Client: The target is an HTH hxlR-type domain-containing protein from Sinosporangium siamense, possibly just one domain of it: MQVVEVAHVVDPERAGRAGFVGIGPERISSNILADRLAVLVEHGLLTKAEDPSHKQKVIYSLTEPAIQLVPVFAQLGAWGTRHLPVAEEYAARGEVIAGGGPPALAAFMDELREIHLGPEARRQPAPGGPTIAAQMDAAYAAALDHAAGT

The starting design is a 75-residue minibinder: MIFDYNVNPKDPDDALSAFANAIFTFFDLGEELFEVIKSKDEDSKEEIKELLKQMPEAAQQLLYLFPSIRKPRRR

This is the structural model for those sequences.
């Protein structure tokens, strides 16, 4: 596979008219990435910390305010799946959370709290079985197999 | 579909780059939507539909990337 493609690029010269969606085999520069991450840190969506194992490496973590965006993104994505043509594999991922209702939403947010904030940030004990993230991966893979078999 | 590209979500650097692009793209789409609404152009109905199509895709990509930008340390 090739270098990571940016599936969407907003053309600055067309800002304020209509959105532009482009797909290209481009990588953003490390300076652009660093600037974007700094903005997210400044506005409280990420924290930045040095990796104690690798002095030159930085670890970024979501904040609780960022984790609280999960319900917003889940509902917007579910709306898109119901009313718009989306790829089957992406719809299947979104349905794990949206189709699972409030319990799936709460479980996913607790998984993110554990990953980003530490295990003591969980609001309920971890349930047995696969994580919501693992279920999303499985749904994606199953949808790809279905598309290829059809 | 604005996120139809190859991203390896198991590579944290790939996921971090995709996350930074997706969150900025999401808010850029929101800003464009406001500008189209304010223009009151008769053609704005089609532009609003297109922007509303792209925002849910960005949101779903963000949800997919949230666990990937930081992996738990293994023992």
């Amino acid at each position: 596979m090739q270098v990571v493609e940016v599936a969407h690029v907003v053309d600055p010269e067309r800002a304020g008219r209509a959105g532009f969606v482009g797909i290209g085999p481009e990588r953003i520069s490390s300076n652009i990435l660093a600037d974007r991450l700094a903005v997210l840190v400044e506005h409280g969506l990420l924290t930045k910390a040095e990796d104690p194992s690798h002095k030159q490496k930085v670890i970024y973590s979501l904040t609780e305010p960022a984790i609280q965006l999960v319900p917003v993104f889940a509902q917007l994505g579910a709306w898109g799946t119901r009313h718009l043509p989306v790829a089957e594999e992406y719809a299947a991922r979104g349905e794990v959370i949206a189709g699972g209702g409030p319990p799936a939403l709460a479980a996913f947010m607790d998984e993110l709290r554990e990953i980003h904030l530490g295990p003591e940030a969980r609001r309920q004990p971890a349930p047995g079985g696969p994580t919501i993230a693992a279920q999303m991966d499985a749904a994606y893979a199953a949808a790809l197999d279905h598309a290829a078999g059809t | 579909m604005i996120f139809d590209y190859n991203v390896n979500p198991k590579d944290p650097d790939d996921a971090l780059s995709a996350f930074a692009n997706a969150i900025f793209t999401f808010f850029d789409l929101g800003e464009e939507l406001f500008e189209v609404i304010k223009s009151k152009d008769e053609d704005s109905k089609e532009e609003i539909k297109e922007l509303l199509k792209q925002m849910p895709e960005a949101a779903q990509q963000l949800l997919y990337l949230f666990p990937s930008i930081r992996k738990p340390r293994r023992r």

Where do they meet?

Consultant: The binder's first helix lies against target Arg36, Leu37 and Leu40. Its second covers a largely hydrophobic surface around target Val70, Phe73 and Leu76, and its tail runs past target Ile115 and His116. None of these binders has been made or tested, so structures and outcomes alike are predictions.

Client: Binder Phe66, in the second helix, rests against target Leu62, Val70, Phe73 and Leu112, with a backbone hydrogen bond to His116. Suppose we introduce p.Phe66Met. What happens to binding?

Consultant: It is predicted to improve greatly, and this becomes the working design. Methionine keeps the same partners, and its flexible chain may fit the pocket better than a rigid ring. The binder also resettles: its Ser17 reaches target Leu33, and its Arg73 hydrogen-bonds to the backbone of target Ile115 and His116.

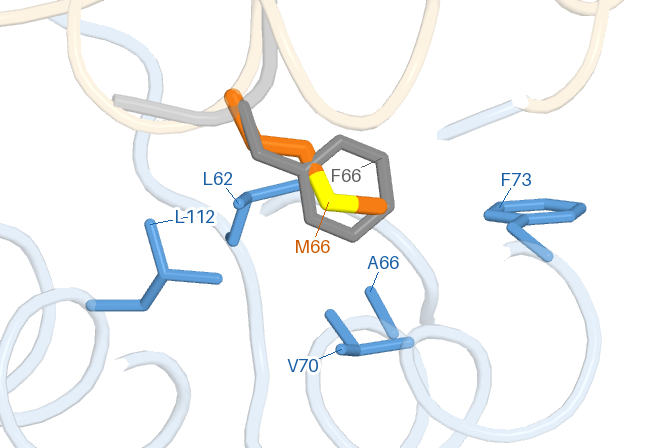
p.Phe66Met, with the old side chain in gray, the new one in orange, and target Leu62, Val70, Phe73 and Leu112 in blue. Throughout, dashed lines are the polar contacts of just the one model drawn; the discussion ignores those that don't recur across predictions.

Client: With Met66 in that pocket, does p.Met66Tyr retain, exceed or fall short of the working design's binding?

Consultant: It falls far short in the prediction. Tyrosine keeps the contacts and adds a hydrogen bond to the backbone of target Ala66, but the binder's tail loses bonds. Both rings fare worse than methionine, suggesting limited room.

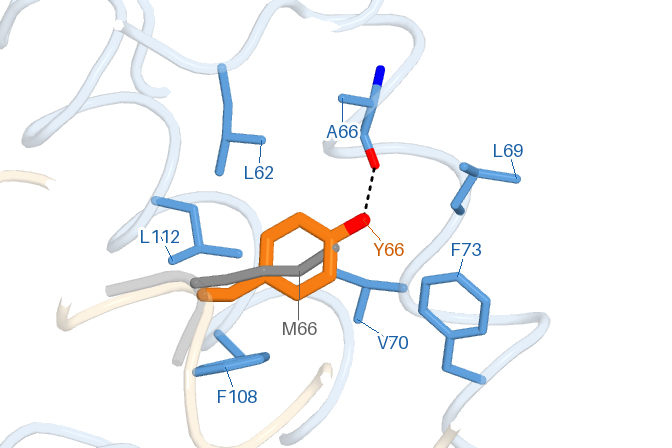
p.Met66Tyr among target Leu62, Ala66, Val70, Phe73 and Leu112.

Client: Binder Ala58, in the second helix, has no steady target contact. Does p.Ala58Arg make a better binder?

Consultant: No, predicted binding is about the same, so alanine stays. Arginine finds no lasting partner either, which probably explains the indifference.

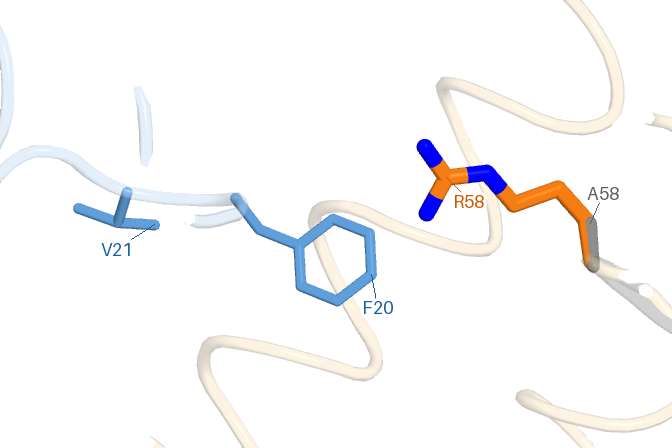
p.Ala58Arg with target Phe20 and Val21.

Client: In the tail, binder Arg73 has those backbone bonds and lies along target His116, Leu117 and Gly118. How would p.Arg73Lys change engagement?

Consultant: It weakens predicted engagement. Lysine leaves that stretch and touches target Ile59 instead. The charge is unchanged, so arginine's reach and broad guanidinium group may be what counts.

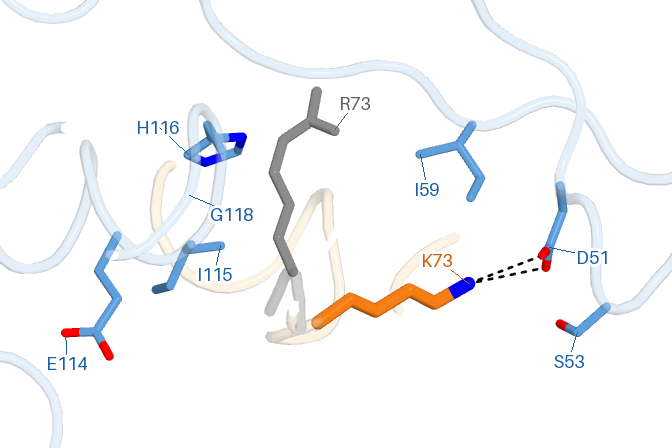
p.Arg73Lys with target Ile59, Ile115, His116 and Gly118.

Client: Binder Leu16, in the first helix, sits against target Leu37 and Tyr60. Is the binder worse after p.Leu16Met?

Consultant: Yes, it is predicted to bind much worse. Methionine has the same partners, so the local contacts don't explain the drop, though binder Ser17 loses target Leu33. Perhaps branched leucine seats this helix more firmly.

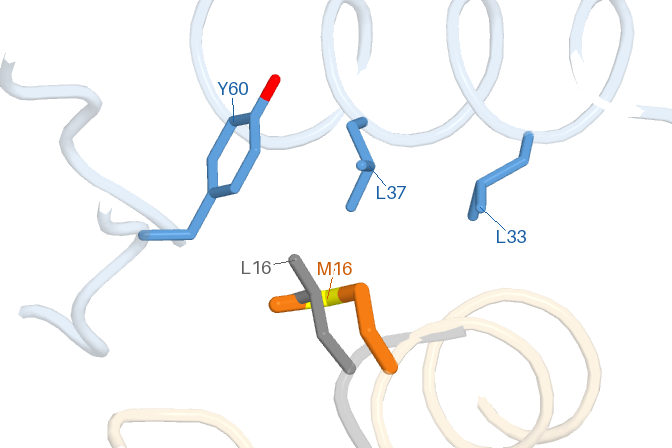
p.Leu16Met with target Leu33, Leu37 and Tyr60.

Client: Binder Ile69 ends the second helix, touching target Leu62 and His116. Suppose we introduce p.Ile69Leu?

Consultant: Predicted binding hardly changes, and isoleucine stays. Leucine meets the same residues, so this spot seems to accept either branching pattern.

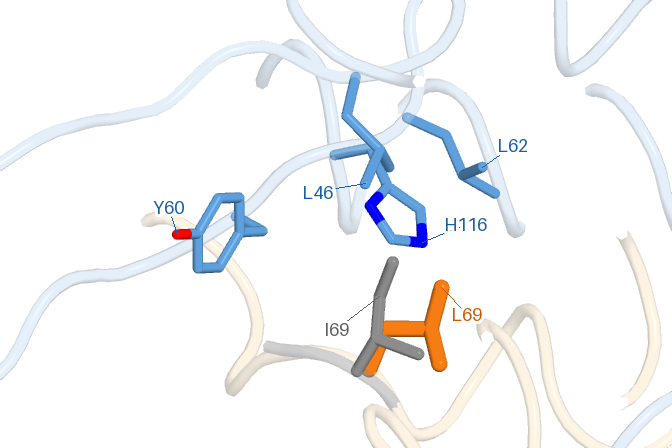
p.Ile69Leu with target Leu62 and His116.

Client: Binder Ala20, in the first helix, only grazes target Leu33, Arg36, Leu37 and Leu40. How does p.Ala20Gln measure up to the working design?

Consultant: It falls short in predicted binding. Glutamine contacts target Leu33 and hydrogen-bonds to Arg36, but binder Asn21 loses its own bond to Arg36 and its contact with target Ile28. The larger side chain seems to gain at its neighbor's expense.

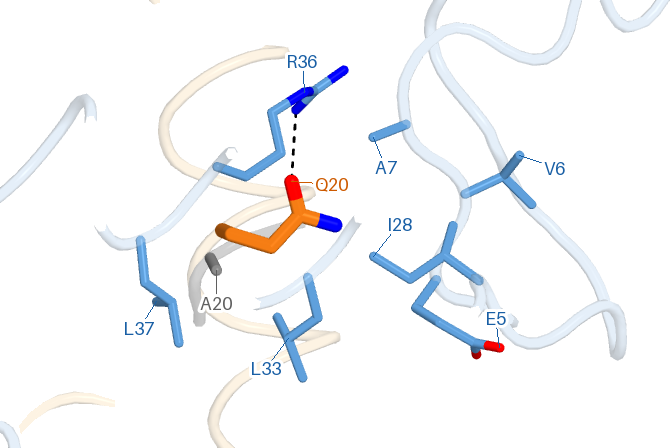
p.Ala20Gln with target Ile28, Leu33, Arg36 and Leu37.

Client: Binder Arg70, in the tail, touches target Ile59, Ser61, Ile115 and His116, and hydrogen-bonds to Ser61. Does p.Arg70Lys make a better binder?

Consultant: No, a worse one, by prediction. Lysine keeps those neighbors but bonds to the backbone of target Ile115 and His116 instead of Ser61, while binder Arg73 loses its bonds there. The Ser61 link may help position the tail.

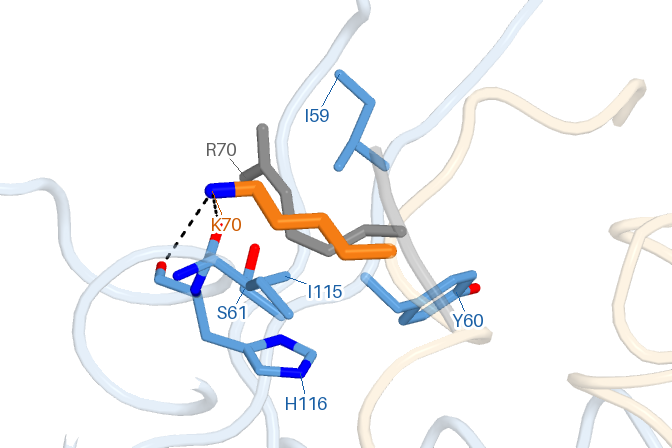
p.Arg70Lys with target Ile59, Ser61, Ile115 and His116.

Client: The binder's last residue, Arg75, leans on target Pro119. How would p.Arg75His change engagement?

Consultant: Predicted engagement is essentially unchanged, and the substitution isn't kept. Histidine has no steady partner, so that contact probably contributes little. Binder Arg73 also loses its backbone bond to target Ile115, evidently without much cost.

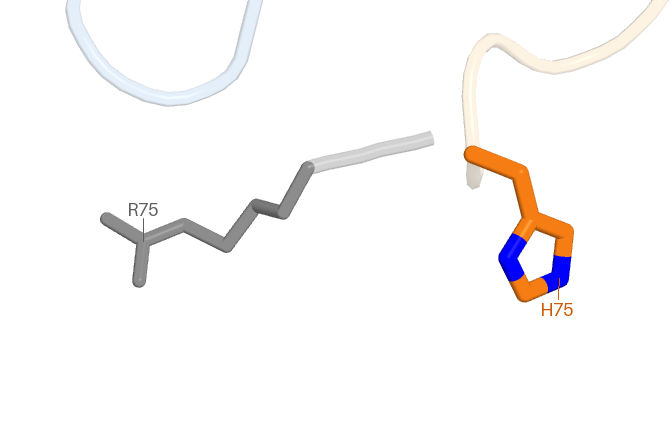
p.Arg75His, with the old binder overlaid on the new pose and no target residue near enough to draw.

Client: Binder Ala58 has no steady partner, while Pro72 in the tail rests on target Ile115. Is the binder worse after p.Ala58Ser/p.Pro72Ala?

Consultant: Yes, far worse in the prediction. Ser58 makes no steady contact, Ala72 merely brushes target Val58, and binder Arg73 comes away from target Ile115 and His116. Losing proline's rigidity could loosen the tail, but this round can't separate the two substitutions.

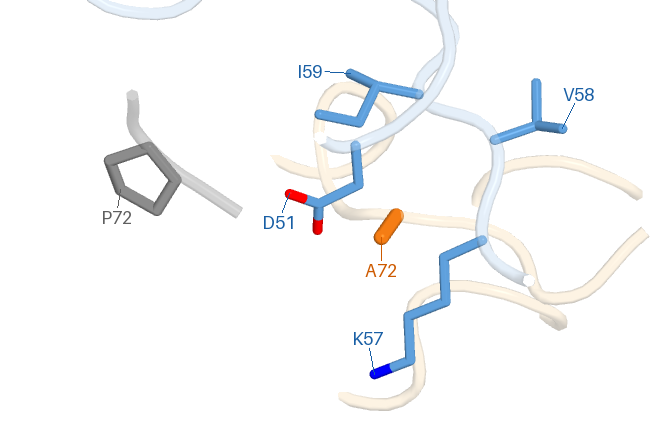
p.Pro72Ala with target Lys57, Val58 and Ile59, the old binder overlaid on the new pose.

Client: Binder Gln61, in the second helix, just skims target Tyr90. Suppose we introduce p.Gln61Glu?

Consultant: Little change is predicted, so glutamine stays. Glutamate gains a salt bridge with target Arg93 and a hydrogen bond to the backbone of target Phe20. The cost of stripping water from a charge, or lost tail contacts, may offset these.

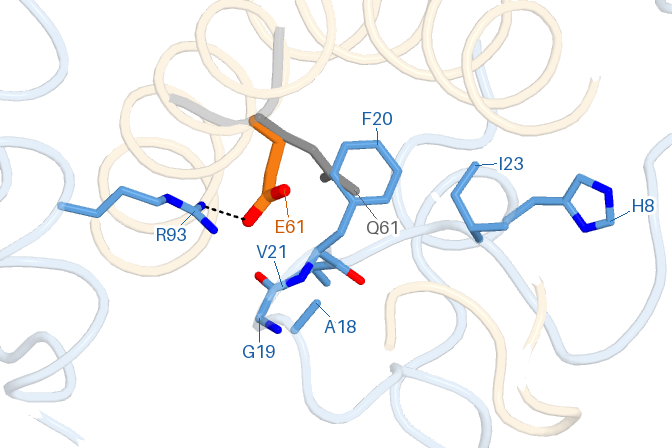
p.Gln61Glu with target Phe20 and Arg93.

Client: Binder Phe19, in the first helix, lies against target Leu62. Does p.Phe19Met retain, exceed or fall short of the working design's binding?

Consultant: It is predicted to fall far short. Methionine makes only glancing contact with target Leu46 and Leu62, so the ring's bulk seems necessary to fill this space. The exchange that helps at binder position 66 hurts here.

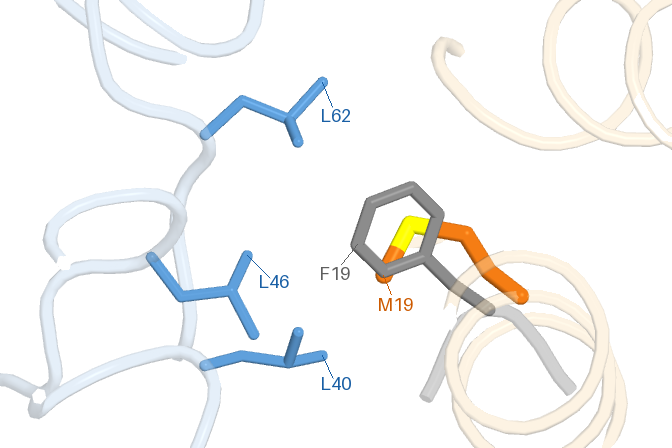
p.Phe19Met with target Leu40, Leu46 and Leu62.

Client: Back to binder Pro72, which rests on target Ile115. Does p.Pro72Thr make a better binder?

Consultant: No, a much worse one is predicted. Threonine only brushes target Lys57, Val58 and Ile59, and binder Arg73 again leaves Ile115 and His116. This isolates position 72, and suggests that proline's constrained backbone holds the tail in shape.

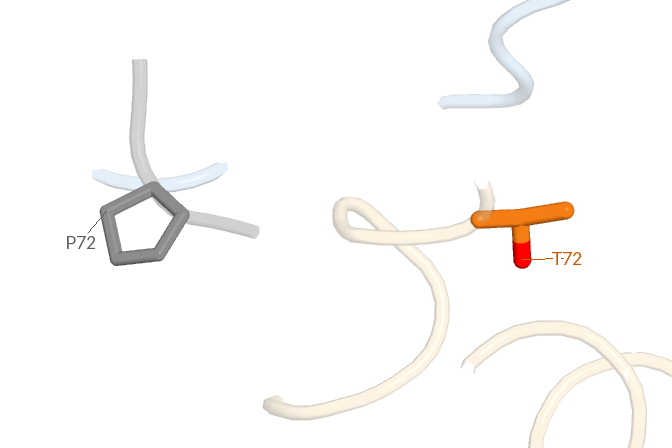
p.Pro72Thr, with the old binder overlaid on the new pose and no target residue within drawing range.

Client: Binder Pro56, in the second helix, touches target Leu76, Trp79 and Gly80. How would p.Pro56Ser change engagement?

Consultant: It strengthens predicted engagement and joins p.Phe66Met in the working design. Serine hydrogen-bonds to the backbone of target Leu76 and Gly77, which proline cannot do, having no donor. That may let the helix settle better: binder Lys53 now reaches target Pro85, and binder Glu57 meets target Val86 and Ala87.

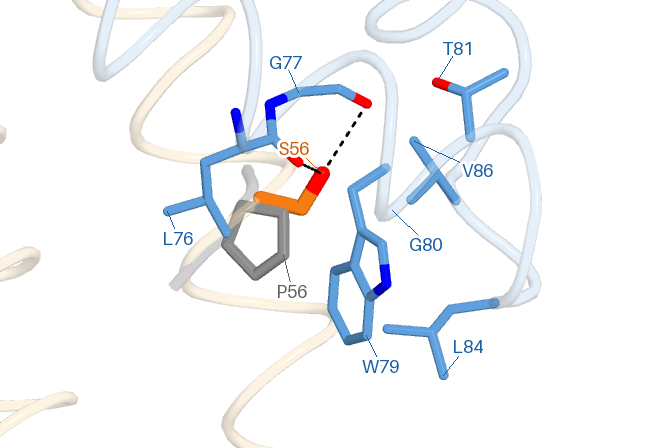
p.Pro56Ser with target Leu76, Gly77, Trp79 and Gly80.

Client: In the binder's opening loop, Met1 grazes target Tyr90 and Tyr5 has no steady partner. Is the binder worse after p.Met1Asn/p.Tyr5Phe?

Consultant: No, it is expected to bind about the same, and neither is kept. Asn1 has no lasting contact, Phe5 touches target Glu5, and binder Asn6 bonds to target Tyr140. This loop seems peripheral, though opposing effects could cancel.

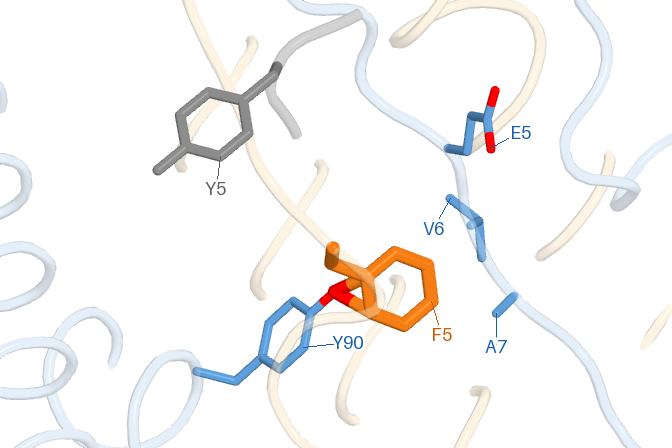
p.Tyr5Phe with target Glu5 and Tyr90, the old binder overlaid on the new pose.

Client: Binder Arg70 still bonds to target Ser61 and touches Ile59, Ile115 and His116. Suppose we introduce p.Arg70Leu?

Consultant: Binding is predicted to weaken. Leucine keeps target Ile115 and His116 but loses Ile59 and Ser61. Both lysine and leucine forfeit the Ser61 bond, so arginine's long, hydrogen-bonding side chain seems to matter beyond charge or greasy contact.

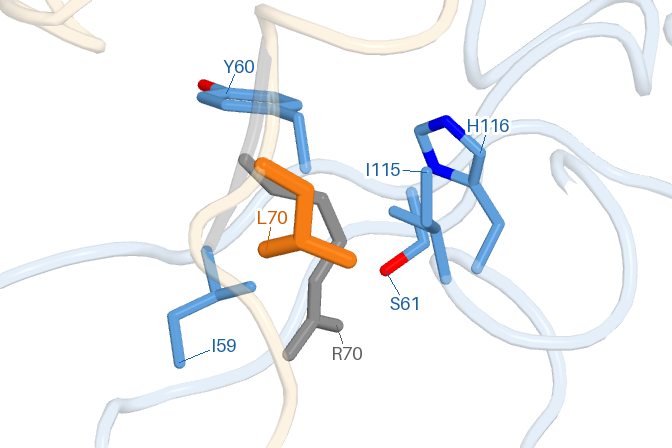
p.Arg70Leu with target Ile59, Ser61, Ile115 and His116.

Client: Binder Gln60, in the second helix, touches target Gly77 and Tyr90 and hydrogen-bonds to Thr81 and the backbone of Gly77 and Gly94. Binder Arg75 now has a salt bridge with target Glu114, besides touching Pro119. How does p.Gln60Tyr/p.Arg75Asn measure up to the working design?

Consultant: It exceeds it in predicted binding, and both are kept. Tyr60 lies among target Ala74, Gly77, Ala91, Gly94, Glu95 and Ala98, bonding to Glu95 and the backbone of Ala78. Asn75 keeps target Pro119 but not the salt bridge. The small target residues plausibly leave room for a ring, though neither substitution is tried alone.

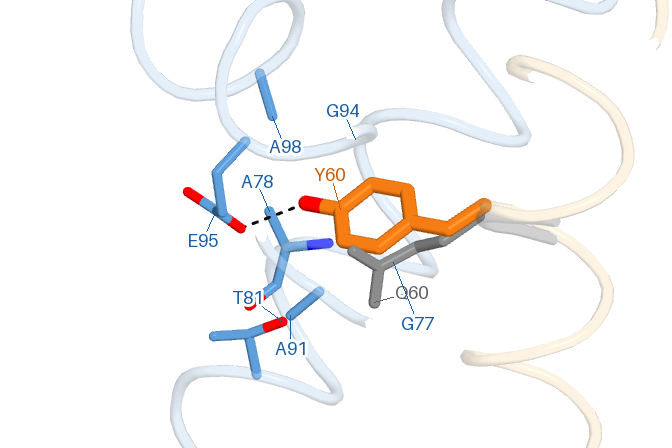
p.Gln60Tyr with target Gly77, Ala78, Ala91, Gly94, Glu95 and Ala98.

Client: Which design is best overall?

Consultant: The one carrying p.Pro56Ser/p.Gln60Tyr/p.Phe66Met/p.Arg75Asn, which has a confidently modelled interface and is predicted to bind far better than the start: MIFDYNVNPKDPDDALSAFANAIFTFFDLGEELFEVIKSKDEDSKEEIKELLKQMSEAAYQLLYLMPSIRKPRRN

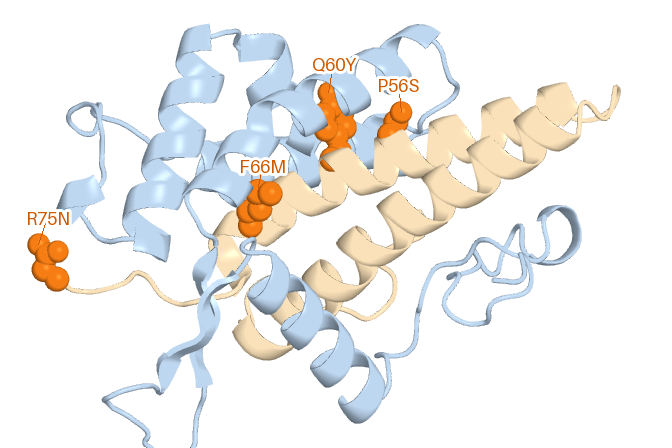
The final complex, with the target in pale blue, the binder in pale orange, and side chains that differ from the start as orange spheres.

Client: What does this target want from a binder?

Consultant: The predictions favor a closely fitted hydrophobic core. That means flexible methionine at binder position 66 against target Leu62, Val70, Phe73 and Leu112, phenylalanine at 19 beside target Leu62, and leucine at 16 against target Leu37 and Tyr60. Binder Phe24, Phe26, Leu63 and Pro67 add contacts, but are never varied.

Around that core, they favor a small hydrogen-bond donor at binder position 56 and, less certainly, tyrosine at 60. In the tail, they favor Arg70 reaching target Ser61, rigid Pro72 beside target Ile115, and Arg73 along target Leu117 and Gly118. Binder positions 58, 61, 69 and 75 tolerate the single substitutions tried.

They disfavor rings at binder position 66, methionine at 16 or 19, glutamine's extra bulk at 20, and replacing Arg70, Pro72 or Arg73, even lysine for arginine. The pose shifts with every round, so a new hydrogen bond or salt bridge needs weighing against what is lost elsewhere.